Shaping a minibinder against a CopG family regulator

One arginine, at the far end of a helical stretch of the target, is ringed by acidic and polar side chains from the starting binder. The target is a CopG family transcriptional regulator from Enterobacterales, and the binder is an 89-residue minibinder with three helices. All the structures and binding effects that follow are computed, and none is measured.

The target sequence is: MATGNVNSKSQLKNIRIPHDVLEQIEVVKLDGESTAGFLVAAARGEIARRQTEGSGDNPLLSSLDALAQVEQIGTKAGEEIRQLVSVARNELQRRNGSKS

The starting binder is: NPKEDIKKSFKLESKEAEKVKEELKDEDDEVSKQLKKAISLFLKLAELFFLLILNPNSDKFLSLFDEFKKIYKKQKKALKKIIKLLKKN

A model of the two together, with the target as the first chain:
Amino acid sequence: MATGNVNSKSQLKNIRIPHDVLEQIEVVKLDGESTAGFLVAAARGEIARRQTEGSGDNPLLSSLDALAQVEQIGTKAGEEIRQLVSVARNELQRRNGSKS
Amino acid sequence: NPKEDIKKSFKLESKEAEKVKEELKDEDDEVSKQLKKAISLFLKLAELFFLLILNPNSDKFLSLFDEFKKIYKKQKKALKKIIKLLKKN
């Protein structure tokens, strides 16, 4: 017998899944990924989606809004790395001048 | 085209960042360690940026976006530490 339906990390749940959904899971899941592993990953994704869409404030808290944030962060990160590279080059020049 | 400008800038800056990291490879003081760390975080950030921009319909998009935000947060922390270390004695 298993150690029970609950342990320190997990609990067993019995669910019914339509046959066509199970077939589609087998088609798309990764090599070596279990059906349970696929379902846990899908559930984690749906949980994250619902947590960002709570209250129904914006059903388009979607890839479009996230893409705008990616571009915004990208612009800022590009400016910051340009400065970082300049700082690193100045530090290397200071060190090389001391050695020579 | 703002997306293309960002892509072009990231490619250029990634090449420069890799060169500088290689030049720092034998430097082991705390400033050099933090510089290399911040550069590595940027290179990861650039990788994630391209994955997100080129694959907006991926079922992994939101998880990659969360990782992208985490990496950016870590980079900002590393930059603040570098500023603190270089800030005047």
């Amino acid at each position: 017998m298993a150690t029970g339906n609950v342990n320190s990390k997990s609990q067993l749940k019995n669910i019914r899944i339509p046959h066509d959904v199970l077939e589609q899971i087998e088609v798309v899941k990764l090599d070596g990924e279990s059906t349970a592993g696929f379902l846990v990953a899908a559930a984690r994704g749906e949980i994250a989606r619902r947590q960002t869409e709570g209250s129904g404030d914006n059903p388009l808290l979607s890839s479009l809004d996230a893409l705008a944030q990616v571009e915004q962060i990208g612009t800022k990160a590009g400016e910051e790395i340009r400065q970082l590279v300049s700082v690193a080059r100045n530090e290397l020049q200071r060190r090389n001048g001391s050695k020579s | 085209n703002p997306k293309e400008d960002i892509k072009k800038s990231f490619k250029l800056e990634s090449k420069e960042a890799e060169k500088v990291k290689e030049e720092l490879k034998d430097e082991d003081d705390e400033v050099s360690k933090q510089l290399k760390k911040a550069i590595s975080l940027f290179l990861k950030l650039a990788e994630l940026f391209f994955l997100l921009i080129l694959n907006p319909n991926s079922d992994k998009f939101l998880s990659l976006f969360d990782e992208f935000k985490k990496i950016y947060k870590k980079q900002k922390k590393a930059l603040k530490k570098i500023i603190k270390l270089l800030k005047k004695n």

That arginine is the target's Arg95, and the site runs back from it to about Ser62. Each step changes binder residues in the running best, which at first is the starting design.

Do Glu13→Arg, Glu27→Asp and Leu52→Lys compromise binding relative to the running best? Yes, severely, the prediction says, and no reliable complex emerges. Glu13 in helix 1 and Glu27 in the following loop normally form salt bridges with the target's Arg82 and Arg95, while Leu52 in helix 2 rests on its Val70. Setting arginine against arginine could hurt, as could putting a charge on valine.

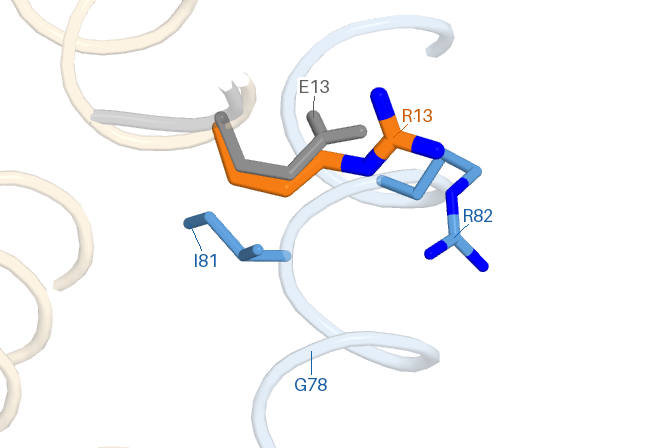
Glu13→Arg is overlaid on the earlier pose near Gly78, Ile81 and Arg82, with the old side chain gray, the new one orange and target residues blue. The close-ups each come from a single predicted structure, whose polar contacts are dashed; the discussion ignores those that don't recur across predictions.

Do Glu23→Met, Phe61→Pro and Phe68→Leu do anything to binding at all? Yes, they are predicted to weaken it. Met23 still meets the target's Leu92, but helix 3 loses its grip. Pro61 gives up the phenylalanine's contacts with the target's Ser63, Ala66 and Leu67, and Leu68 keeps Ile73 but no longer reaches Val70. Lost nonpolar cover is a plausible cause.

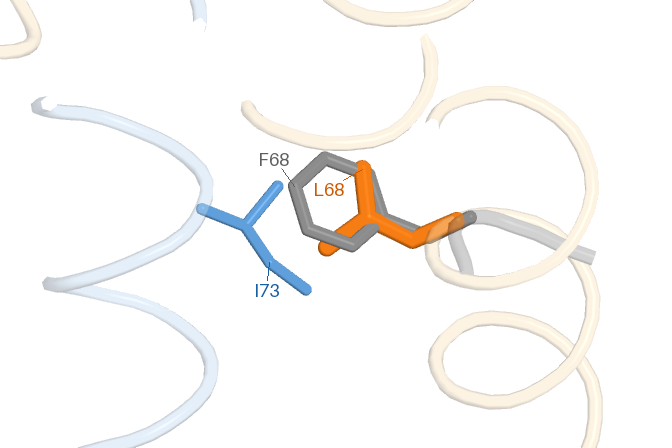
Phe68→Leu is shown beside the target's Ile73.

Which direction does binding move with Leu24→Ala, Leu35→Ala and Phe61→Trp? Nowhere much; the prediction stays flat. Ala24 still touches the target's Leu92, while Ala35 in helix 2 leaves Ala88 and only grazes Leu84. Trp61 spreads over the target's Ala66, Leu67 and Val70, so its gain may offset what the smaller side chains surrender.

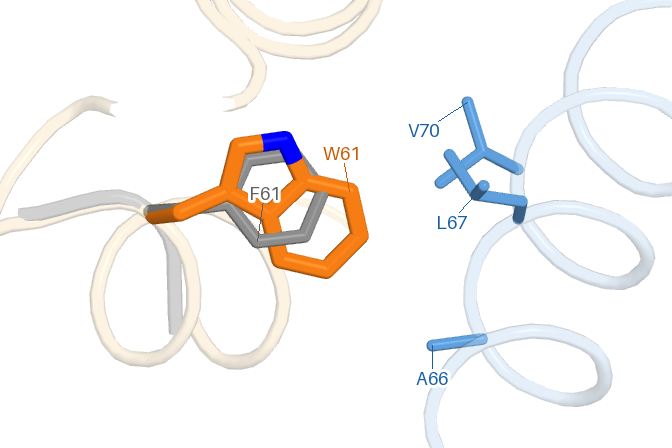
Phe61→Trp is shown with the target's Ala66, Leu67 and Val70.

What consequence do Glu27→Trp, Leu35→Glu and Leu52→His have for binding? It is predicted to become much weaker, with no trustworthy pose to inspect. Tryptophan cannot replace the salt bridge to the target's Arg95. Glutamate and histidine also bring polar groups to where leucines cover the target's Leu84, Ala88 and Val70, which is probably costly.

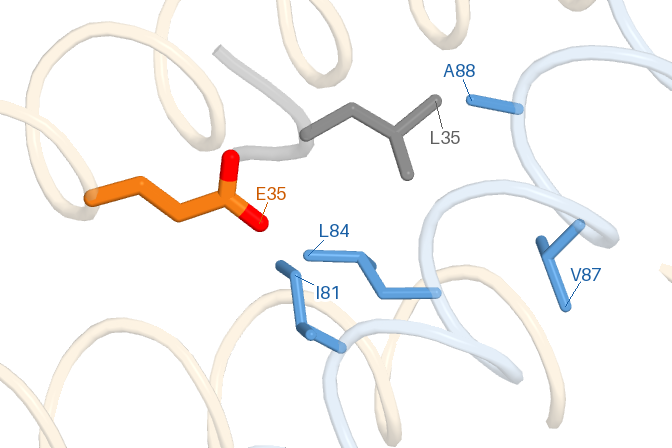
Leu35→Glu is overlaid on the earlier pose near the target's Leu84 and Ala88.

Is binding compromised by Phe42→Met, Leu52→Met and Lys69→Arg? Yes, it is predicted to fall. Met42, in the middle of helix 2, keeps the target's Ala77 and Ile81 and adds Glu80. Met52 stays on the target's Val70, and position 69 remains peripheral. The binder's Leu35 slips off Leu84, but the contacts otherwise explain little; perhaps a flexible chain fills the space less well than a ring.

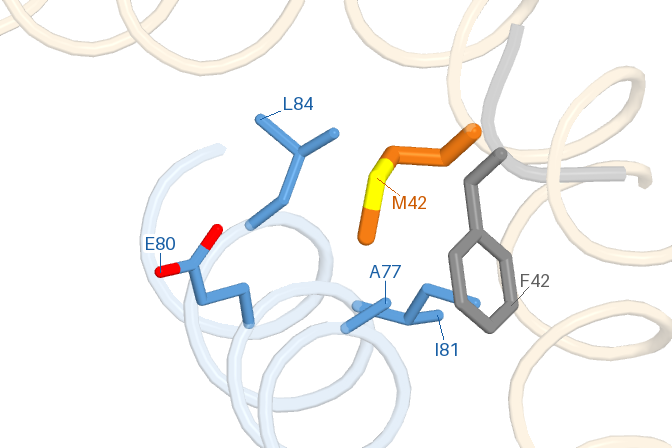
Phe42→Met is shown with the target's Ala77, Glu80 and Ile81.

Do Glu13→Trp, Phe49→Met and Leu79→Asn affect binding at all? Not really; the computed effect is about neutral. Trp13 lies against the target's Arg82 without a salt bridge, Met49 keeps Val70 but leaves Gly74, and Asn79 in helix 3 hydrogen-bonds to Glu80. An aromatic ring can stack against arginine, which may make up for the missing charge.

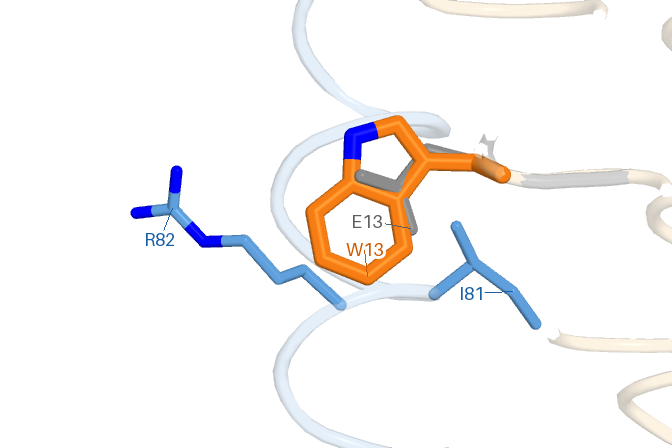
Glu13→Trp is shown with the target's Ile81 and Arg82.

Which way does binding go with Glu16→Ala, Phe42→Leu and Phe61→Lys? Steeply downward, by prediction. Ala16 in helix 1 touches the target's Val85 but forfeits the salt bridge to Arg89. Lys61 trades nonpolar packing for a hydrogen bond to the target's Ser63. Leu42 actually extends its contacts to the target's Glu80 and Leu84, so touching more residues is no guarantee of a better design.

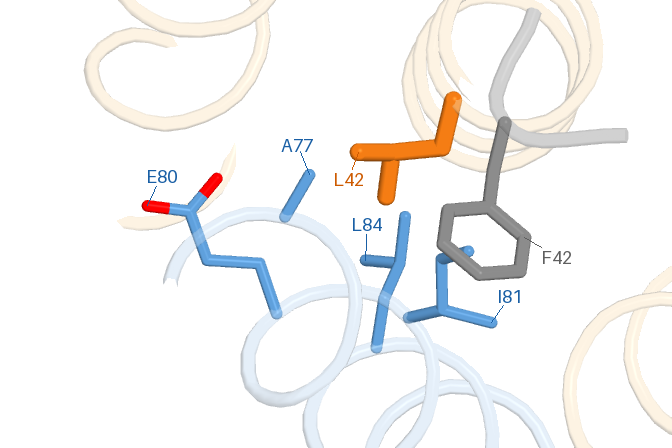
Phe42→Leu is shown with the target's Ala77, Glu80, Ile81 and Leu84.

What follows for binding from Leu35→Val, Ile39→Val and Phe61→Val? Very little, in the model. Val35 holds the target's Leu84 but loses Ala88, Val39 stays at the margin, and Val61 retains Ser63 and Leu67. Positions 35 and 61 seem to accept a smaller side chain of this nonpolar kind.

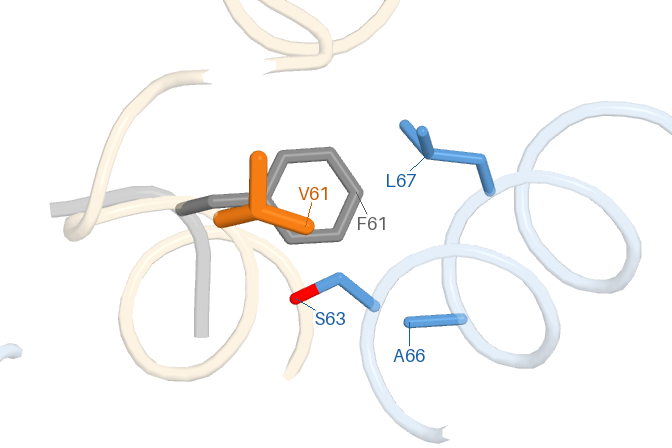
Phe61→Val is shown with the target's Ser63, Ala66 and Leu67.

Do Phe10→Pro, Leu24→Ile and Tyr72→Phe set binding back? Yes, the prediction is weaker. Pro10 abandons the target's Gly74 and Gly78, whose lack of side chains leaves room for a ring, and proline may also distort helix 1. Ile24 keeps the target's Leu92. Phe72 in helix 3 stays on the target's Ile73 and Ala77 but lacks the hydroxyl that bonds to Glu80.

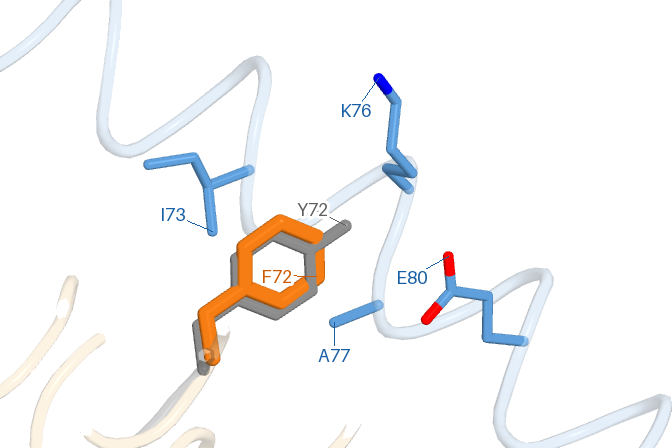
Tyr72→Phe is shown with the target's Ile73, Lys76, Ala77 and Glu80.

Do Ala17→Asp, Asp29→Asn and Leu52→Phe make any difference to binding? Yes, they are predicted to weaken it greatly, and the complex becomes uncertain. Asp17 in helix 1 would put a charge near the target's Val85, and Asn29 removes the loop charge that pairs with Arg95. Phenylalanine may be too bulky for the leucine's place on the target's Val70.

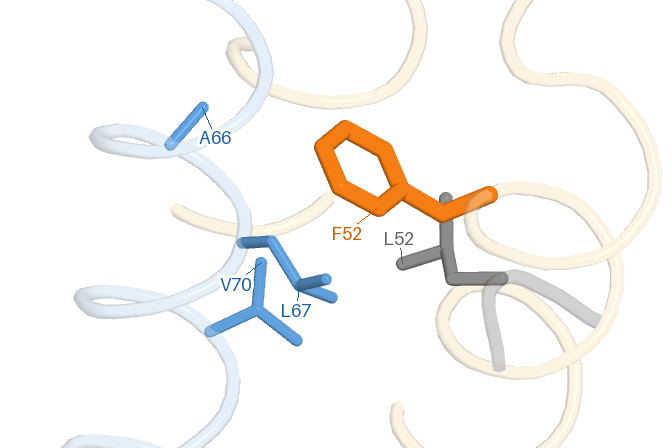
Leu52→Phe is shown with the target's Ala66, Leu67 and Val70.

Where does binding head with Glu16→Ser, Leu52→Lys and Leu86→Ala? Far downward in the prediction, again without a dependable pose. Serine cannot form a salt bridge with the target's Arg89, and lysine brings charge to its Val70. Leu86, late in helix 3, only brushes the target's Val87, so the other changes are likelier causes.

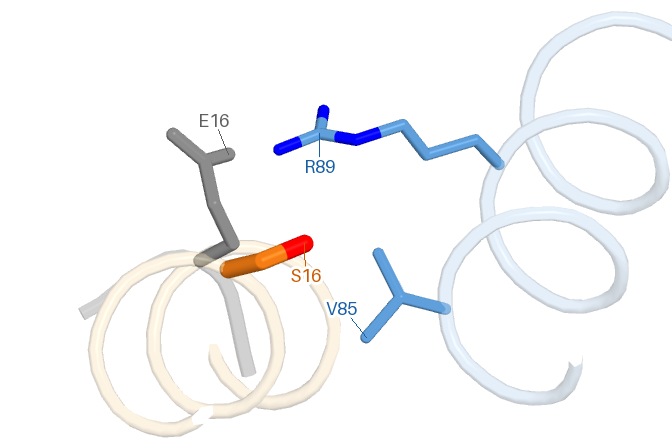
Glu16→Ser is overlaid on the earlier pose near the target's Val85 and Arg89.

What do Phe42→Lys, Phe68→Leu and Tyr72→Trp mean for binding? It is expected to become far weaker, and no convincing arrangement is found. The original rings together cover the target's Val70, Ile73, Ala77 and Ile81. Charging one, shrinking another and enlarging the third probably disrupts that hydrophobic center, though their shares cannot be separated.

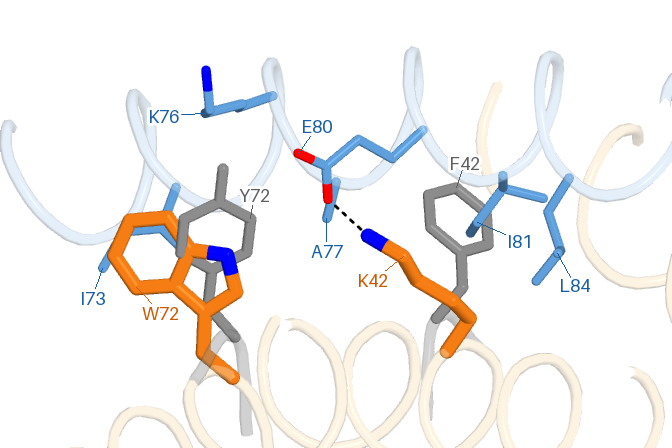
Tyr72→Trp and Phe42→Lys are shown with the target's Ile73, Ala77, Glu80 and Ile81.

Does binding suffer with Lys3→Ile, Leu45→Val and Tyr72→Gln? No, it is predicted roughly to match the running best. Ile3, at the start of helix 1, settles against the target's Glu71, and Val45 in helix 2 remains just in reach of Ala77. Gln72 loses the target's Ala77 but keeps Ile73 and the hydrogen bond to Glu80, suggesting that this bond may matter more than the ring.

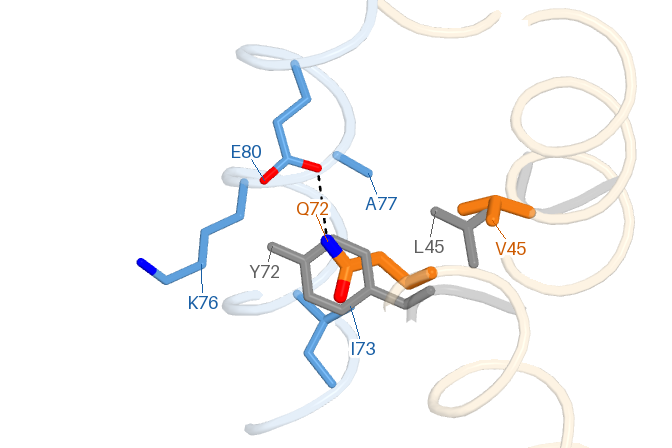
Tyr72→Gln and Leu45→Val are shown with the target's Ile73, Ala77 and Glu80.

Do Leu24→Trp and Ile53→Met do anything to binding? Yes, they are predicted to strengthen it, and this design becomes the running best. At the end of helix 1, leucine meets only the target's Leu92, whereas Trp24 spans Ala88, Glu91, Leu92 and Arg95 and hydrogen-bonds to the backbone of Ala88. Met53 in helix 2 turns a glancing contact with the target's Val70 into real packing. Both plausibly help, outweighing the lost bond from the binder's Ser32 to Arg95.

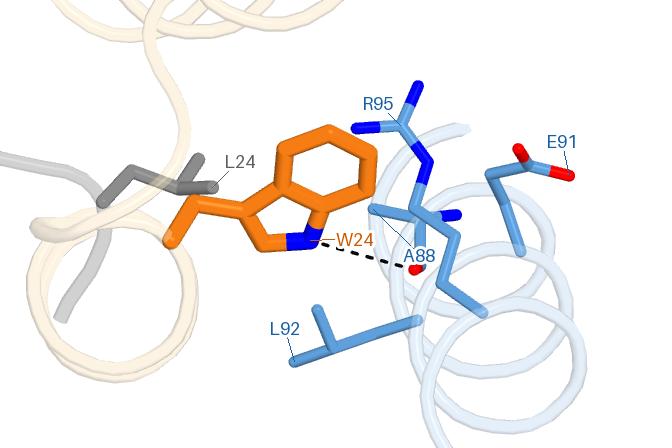
Leu24→Trp is shown with the target's Ala88, Glu91, Leu92 and Arg95.

In which direction do Glu13→Leu, Val20→Arg and Leu35→Phe move binding? Downward, according to the model. Leu13 cannot pair with the charge of the target's Arg82. Arg20 in helix 1 sets a positive charge beside the target's Arg89, which loses its salt bridges to the binder's Glu16 and Glu23. Phe35 adds contact with the target's Val87, apparently too little to compensate.

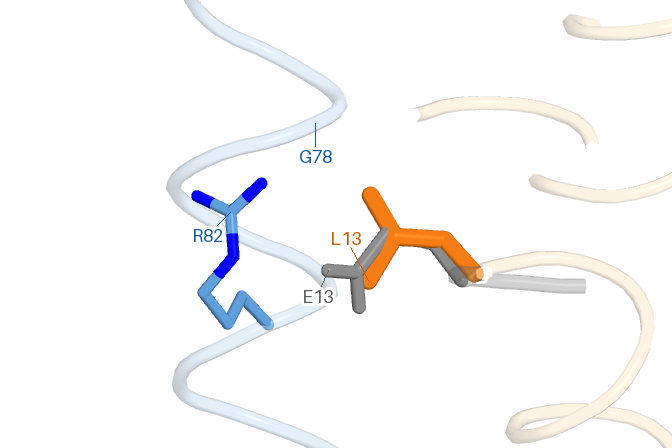
Glu13→Leu is shown with the target's Gly78 and Arg82.

What effect do Ile6→Leu, Phe61→Ile and Asn89→Gln have on binding? It is predicted to become stronger, and these changes are carried forward. Leu6 in helix 1 keeps the contact with the target's Glu71. Ile61 stays on the target's Leu67 and exchanges Ala66 for Ser63, while the binder's Leu52 now reaches Leu67 too. Gln89, at the binder's tail, gains a hydrogen bond to the target's Glu91. No single shift clearly accounts for the gain.

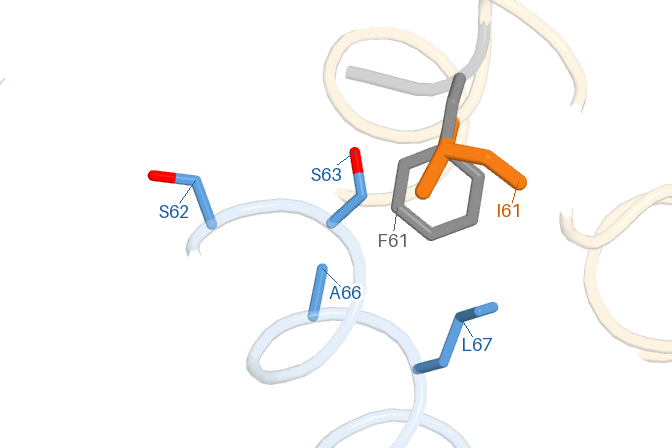
Phe61→Ile is shown with the target's Ser63, Ala66 and Leu67.

Do Glu13→Asp and Lys76→Arg compromise binding? No, the computed result is about level, and the running best stays. The shorter Asp13 loses the target's Gly78 but preserves the salt bridge to Arg82. Arg76 in helix 3 forms a new one with the target's Glu80, to no net benefit, perhaps because exposed charges are already well served by water.

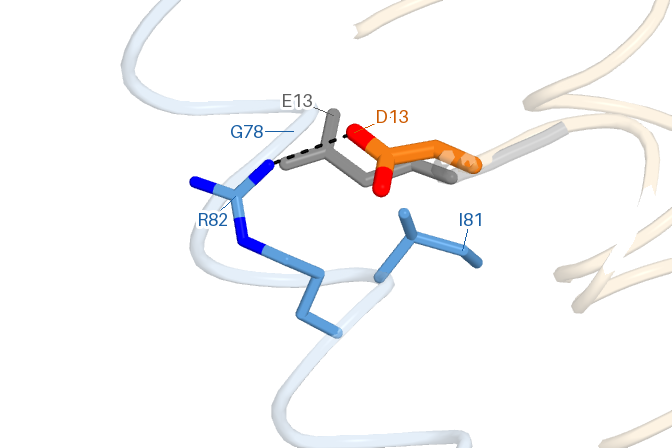
Glu13→Asp is shown with the target's Gly78, Ile81 and Arg82.

Do Gln75→Met, Leu79→Ile and Ile83→Tyr alter binding at all? Yes, they are predicted to strengthen it, and all are kept. Along helix 3, Met75 packs against the target's Ala77, which glutamine only skims, and Ile79 leaves Glu80 while holding Leu84. Tyr83 reaches the target's Leu84 and Val87, where isoleucine has no lasting contact. Fuller cover of this nonpolar strip is the likely reason.

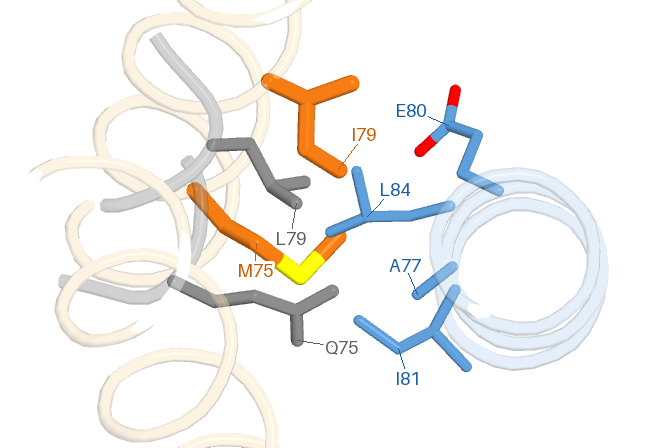
Leu79→Ile and Gln75→Met are shown with the target's Ala77, Glu80 and Leu84.

This design is the best overall, with a confidently modelled interface and predicted binding far better than at the start. It carries Ile6→Leu, Leu24→Trp, Ile53→Met, Phe61→Ile, Gln75→Met, Leu79→Ile, Ile83→Tyr and Asn89→Gln, although the bond from Gln89 does not appear in its final model.

Its sequence is: NPKEDLKKSFKLESKEAEKVKEEWKDEDDEVSKQLKKAISLFLKLAELFFLLMLNPNSDKILSLFDEFKKIYKKMKKAIKKIYKLLKKQ

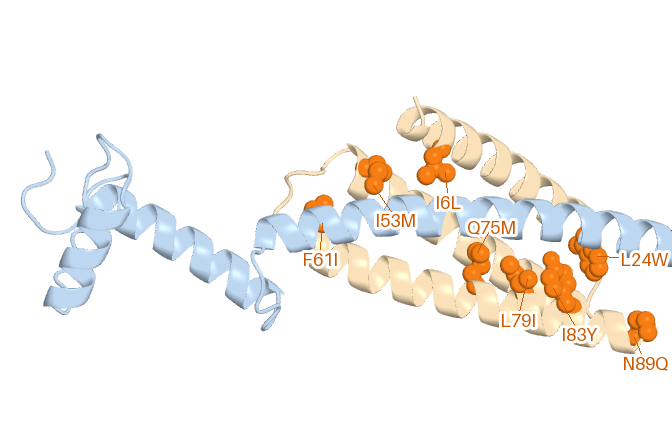
The final complex is shown with the target pale blue, the binder pale orange and the side chains that differ from the start as orange spheres.

So what does this target want? Since changes come in groups, the lessons are inferences. The predictions favor continuous nonpolar cover of the target's Leu67, Val70, Ile73, Ala77, Ile81 and Leu84. The binder supplies it with phenylalanines at 42 and 68, leucine at 52, methionines at 53 and 75, isoleucines at 61 and 79, and tyrosine at 83. They also favor tryptophan at binder position 24, against the target's Ala88 and Leu92, and a hydrogen-bond donor such as tyrosine at 72 for its Glu80.

The target's Arg82, Arg89 and Arg95 are best met by acidic side chains at binder positions 13, 16, 27 and 29, though 13 can also accept tryptophan. The predictions disfavor positive charges facing those arginines, charges at binder positions 35, 42, 52 or 61, and prolines in the contact helices. They also counsel against replacing the binder's Phe42 or Leu52, since every design that does so is computed to bind less well.